# Reading a minibinder interface on an archaeal nucleotidyl transferase domain

The target is a polymerase nucleotidyl transferase domain-containing protein from unclassified Candidatus Micrarchaeota.

Target sequence: MVSEQDWKTARRFKAGLSKRITVAKLILFGSRARGEGTGDSDFDWIVVSPSFKGIEWHERALKKKVFDAWNAVAPADFICYTPNEFDDCSKRVSIVKKAL

Starting binder: NDEIEKAIERLQRNLTKAMKYIKSGDDVFDVKKEIARAERSIYEVVKVAKKTKLSKSQRKTVKRLVRRFDYIIKRFKKLQ

All structures and binding effects here are computed estimates that only experiments could confirm.

## The face of helix 2 and its neighbours on helix 3

What happens when the binder takes A36W and E39M together? A36 grazes target D77, F78 and I79, while E39 rests on target L62 and F67 and hydrogen bonds to the L62 backbone. Predicted binding is greatly reduced from the start, and no reliable pose emerges. Tryptophan may be too large for the space alanine occupies, though the two effects cannot be separated.

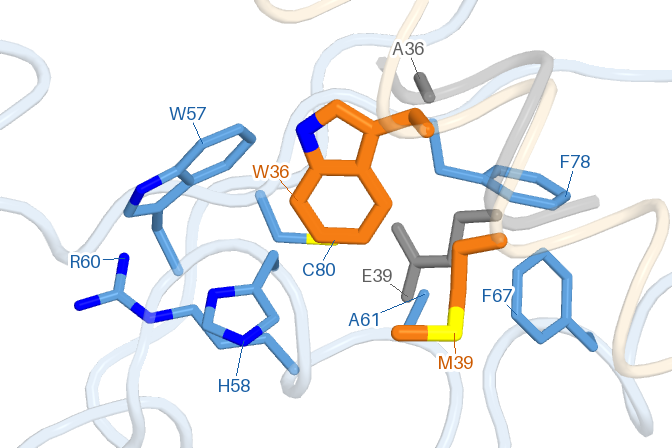
A36W and E39M near target W57, F67 and F78, with old side chains in gray, new ones in orange and target residues in blue. Only one of the repeated predictions is pictured each time, with dashes for its possible hydrogen bonds; the text follows the consensus of the predictions, so the two can differ.

How does the binder respond to Y43F with I73V? Y43 lies against target L62 and F67 and hydrogen bonds to D68; I73, on helix 3, touches target H58. The result is a steep reduction in predicted binding. Both new residues keep their packing partners, but phenylalanine has no hydroxyl to offer D68, making that lost bond the likelier cause.

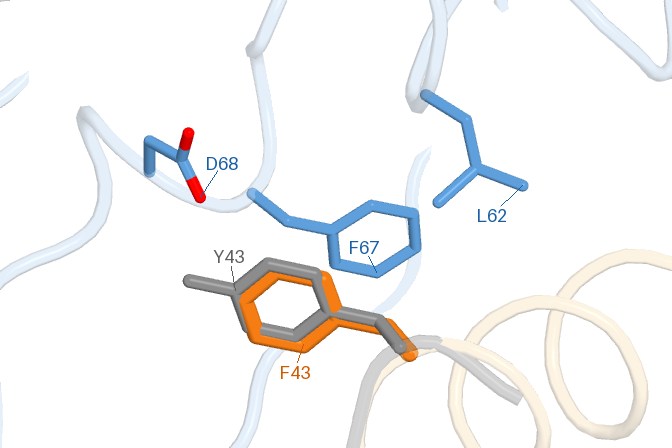
Y43F beside target L62, F67 and D68.

Binder K32 and F76 both lean on target W57, so what follows from K32L and F76W? Predicted binding is sharply reduced. Both replacements still reach W57, while binder E39 loses touch with target L62. A branched leucine or a larger ring may seat the helices differently, but the contacts do not single out either one.

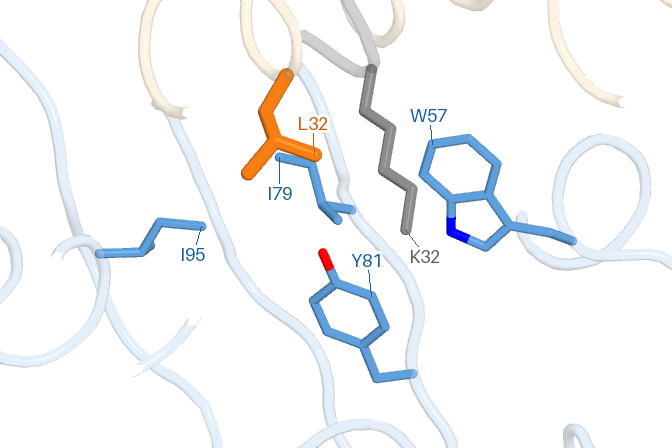
K32L with target W57, I79, Y81 and I95.

What about F29Y with I35L? Binder F29 sits among target F29, I46, I79 and I95, and I35 touches target W57. This variant's predicted binding is much reduced. L35 still meets W57, but the tyrosine loses I46 and I79. Binder R40 also gives up its hydrogen bond to the target A76 backbone, as E39 gains one to the A61 backbone. A hydroxyl plausibly fits poorly in such a nonpolar pocket.

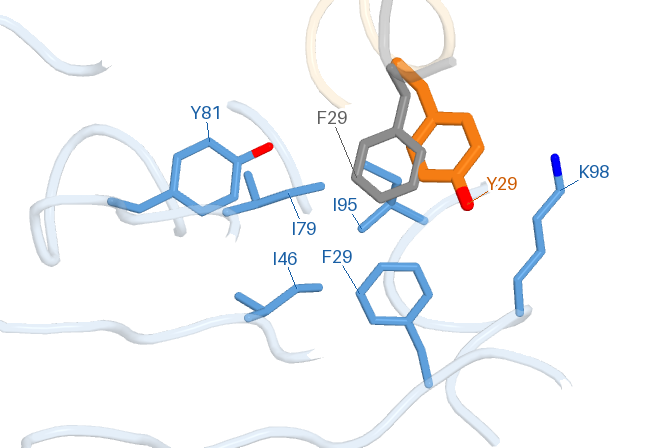
F29Y among target F29, I46, I79 and I95.

On helix 3, I73 covers target H58 and F76 covers target W57; what do I73H and F76L do? They reduce predicted binding heavily and leave the binder without a dependable placement. One adds polarity and the other removes a ring, so either could weaken the nonpolar cover over these target residues.

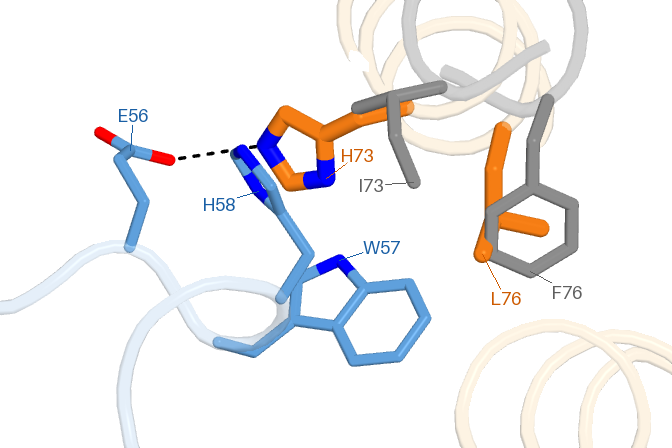
I73H and F76L near target E56, W57 and H58.

Suppose K32L, at the contact with target W57, is paired with A36S, which skims target D77, F78 and I79? Again predicted binding is greatly reduced, and the model cannot settle on a pose. Serine may put a hydroxyl where it has no partner, although leucine could equally be responsible.

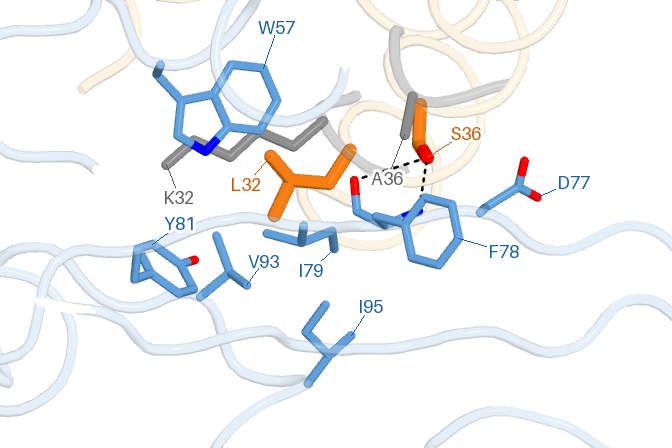
K32L and A36S with target W57, D77, F78 and I79.

And if K32L comes with E39T, replacing both the lysine on target W57 and the glutamate on target L62 and F67? Predicted binding is reduced by a wide margin, and the binder shifts. L32 now meets I79, T39 keeps only F67, and binder R40 loses target P75 and the A76 backbone. K32L is common to three poor variants, which casts suspicion on it without isolating it. The running best is still the starting design.

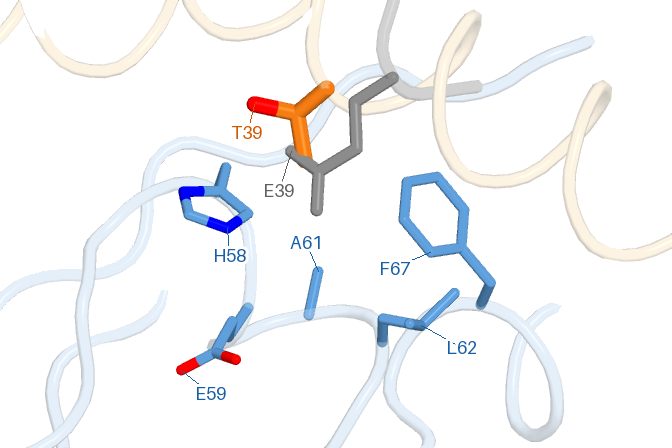
E39T near target H58, L62 and F67.

## Charges around the rim

What is the effect of K47Q and K77E? Binder K47 has no lasting target contact, whereas K77 forms a salt bridge with target E56. Predicted binding is essentially unchanged, and neither substitution is kept. Q47 stays out of contact. E77 sits near the like charge of E56 but hydrogen bonds to target W57, and binder F29 and D30 pick up target K98. These gains may offset the lost bridge.

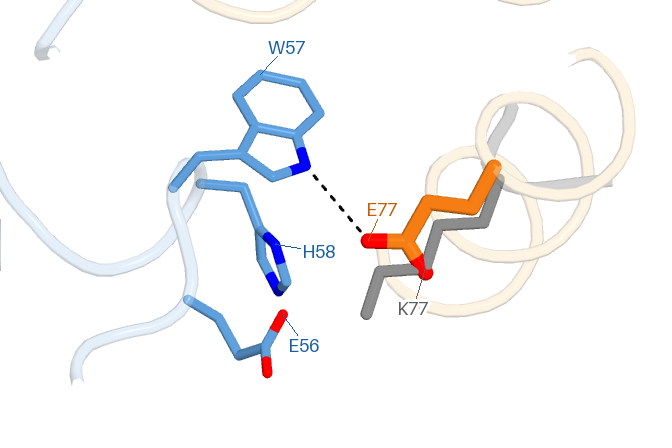
K77E beside target E56, W57 and H58.

Neither V66 nor D70 on helix 3 steadily touches the target, so how do V66K and D70K fare? Predicted binding is improved, and this variant becomes the running best. Neither lysine makes a steady contact, so direct interactions do not explain the gain. Added positive charge might suit the acidic residues around the site, or the pair might stabilize the binder itself.

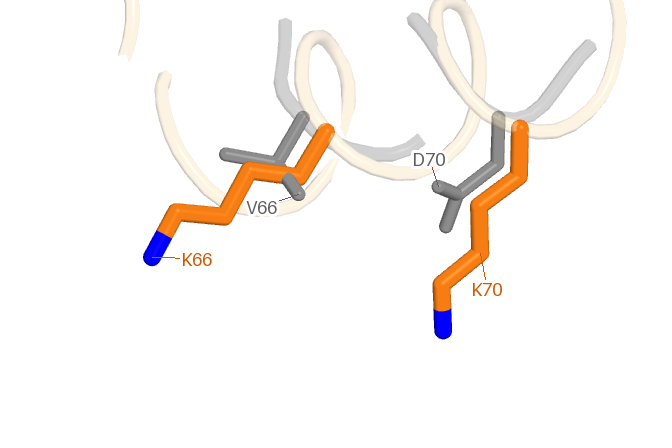
V66K and D70K, with no target residue close enough to be drawn.

## The patch around target L62 and F67

With both lysines in place, what comes of E39A and I73V? In this design E39 packs against target L62 and F67 without its backbone hydrogen bond, and I73 touches target H58. Predicted binding is about unchanged, so the running best stands. A39 only brushes H58 and F67, while V73 holds on to H58. Both positions apparently tolerate trimming here, which points further toward Y43F as the cause of the earlier loss.

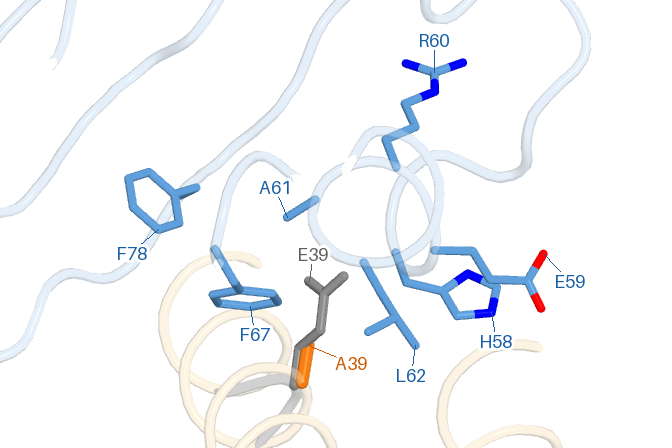
E39A near target H58, L62 and F67.

What if E39S is combined with Y43A, changing both residues that lie on target L62 and F67, including the one bonded to D68? This time predicted binding is reduced. S39 makes only glancing contacts, and A43 keeps F67 but loses L62 and D68. Since a small residue at 39 seemed acceptable, the missing tyrosine is the more probable cause.

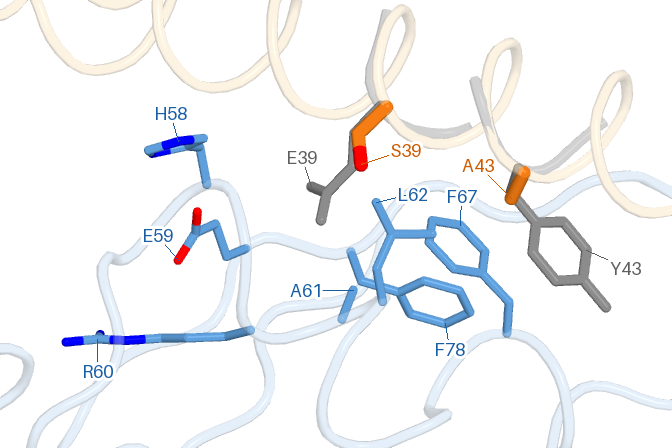
E39S and Y43A with target H58, L62 and F67.

## The pocket at target I79 and the acids beside it

How does F29Y fare alongside R40I? Binder F29 now touches target V93 as well as F29, I46, I79 and I95. R40 forms salt bridges with target D42 and D77, lies on F67 and P75, and hydrogen bonds to the A76 backbone. Predicted binding is drastically reduced, with no trustworthy pose. Isoleucine can make none of arginine's polar interactions, and tyrosine is already suspect, so both may contribute.

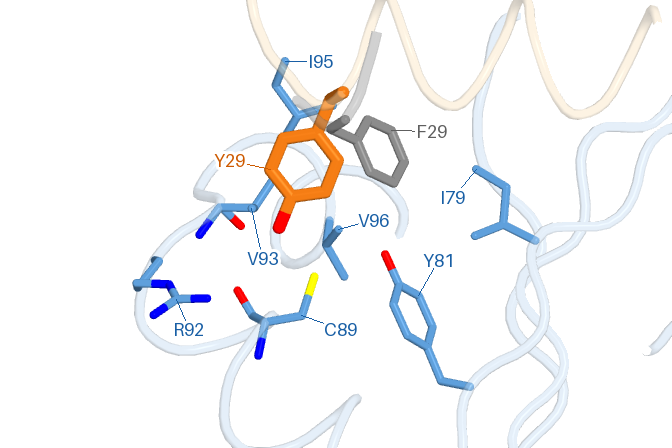
F29Y near target I79, Y81, V93 and I95, with the variant laid onto the earlier design's pose.

What of F29M, in that same nonpolar pocket, together with K32R at the contact with target W57? The pair reduces predicted binding. R32 keeps W57, adds target I79 and Y81, and hydrogen bonds to Y81, but M29 scarcely reaches I79 and Y81. The arginine's extra contacts seem unable to make up for a pocket left without its ring.

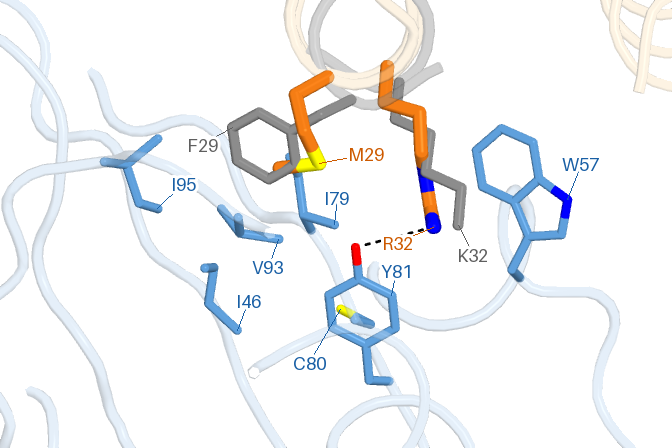
F29M and K32R among target I46, W57, I79, Y81 and I95.

In the running best, K33 rests on target F29 and binder F69 on target H58; where do K33F and F69S lead? Predicted binding is reduced. F33 spreads across target F29, D44, D77 and I79, while S69 has no steady partner. Binder F29 also loses target I46, and E39 loses L62 and F67. Uncovering H58 may be costly, as may placing a nonpolar ring against two carboxylates.

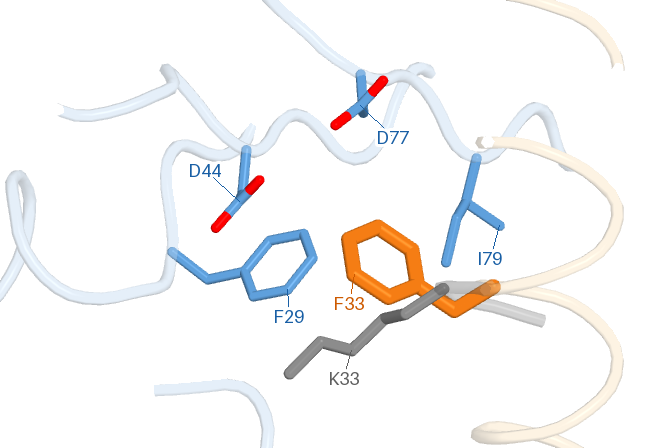
K33F with target F29, D44, D77 and I79.

## Target W57 and the acidic contacts

What happens when K77E returns with I35V? I35 touches target W57, and K77 has its salt bridge to target E56. Predicted binding is improved, and both substitutions enter the running best. V35 stays on W57, E77 hydrogen bonds to W57 despite the nearby E56, and binder K32 gains target I79. The smaller valine may let the helix settle more comfortably. K77E was part of a neutral variant before, but its partner and background differed, so the credit remains uncertain.

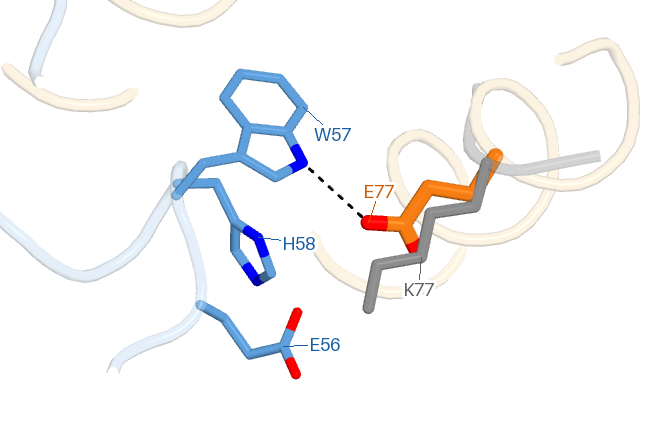
K77E next to target E56, W57 and H58.

From there, what do K33R and F76S bring, given that K33 lies on target F29 and F76 on target W57? A large reduction in predicted binding follows. R33 keeps F29 and adds a salt bridge to target D44, but S76 hardly touches W57, and binder E77 loses its hydrogen bond to it. The ring at 76 probably matters more than the added bridge.

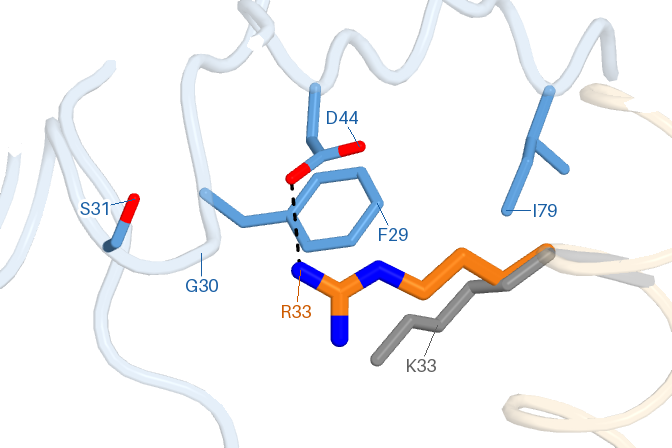
K33R beside target F29, D44 and I79.

How do R40F and I73F compare? R40 engages target D42, D77, F67, P75 and the A76 backbone, while I73 now touches both target W57 and H58. Predicted binding is severely reduced, and no convincing pose is found. Phenylalanine at 40 cannot pair with the aspartates, and at 73 it may crowd the interface. Neither substitution is kept.

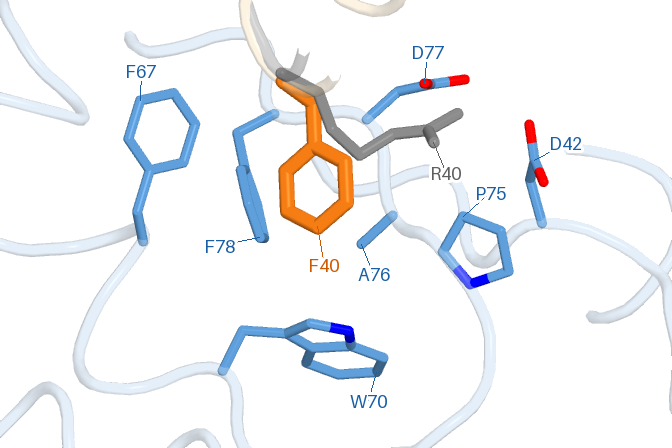
R40F near target D42, F67, P75, A76 and D77.

## What this target asks of a binder

The overall best carries I35V, V66K, D70K and K77E. Its predicted binding is greatly improved over the start, and its interface is modelled with confidence.

Final binder: NDEIEKAIERLQRNLTKAMKYIKSGDDVFDVKKEVARAERSIYEVVKVAKKTKLSKSQRKTVKRLKRRFKYIIKRFEKLQ

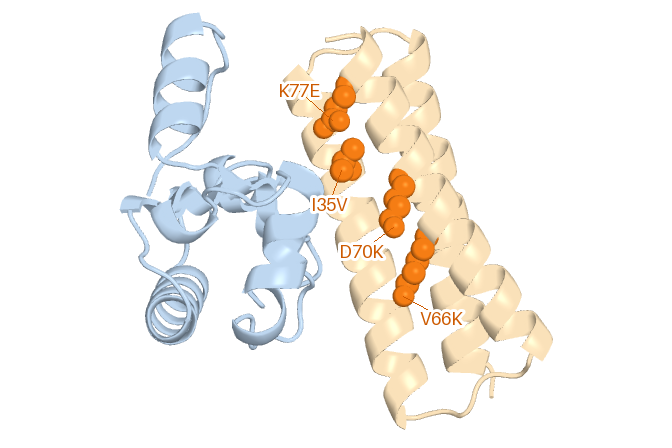
The final complex, with the target in pale blue, the binder in pale orange and side chains that differ from the start as orange spheres.

Because substitutions came in pairs, the preferences at single positions are inferences. On helix 2, the predictions favor phenylalanine at 29 for the pocket around target I46, I79 and I95, arginine at 40 for target D42 and D77, and tyrosine at 43, whose ring covers target L62 and F67 while its hydroxyl reaches D68. Binder R37 adds a salt bridge to target D77, though it is never varied.

Around target W57 and H58, they favor lysine at binder position 32, valine at 35, phenylalanine at 69 and 76, and isoleucine or valine at 73. Glutamate at 77 can bond to W57, and lysines at 66 and 70 appear helpful together without steady contact. Position 39 seems to accept alanine.

The predictions argue against leucine at 32, tryptophan or serine at 36, a hydroxyl on the ring at 29, a nonpolar residue at 40, and losing either the hydroxyl at 43 or the phenylalanine at 76. In these variants, extra contacts at 32 or 33 never make up for giving up a phenylalanine elsewhere.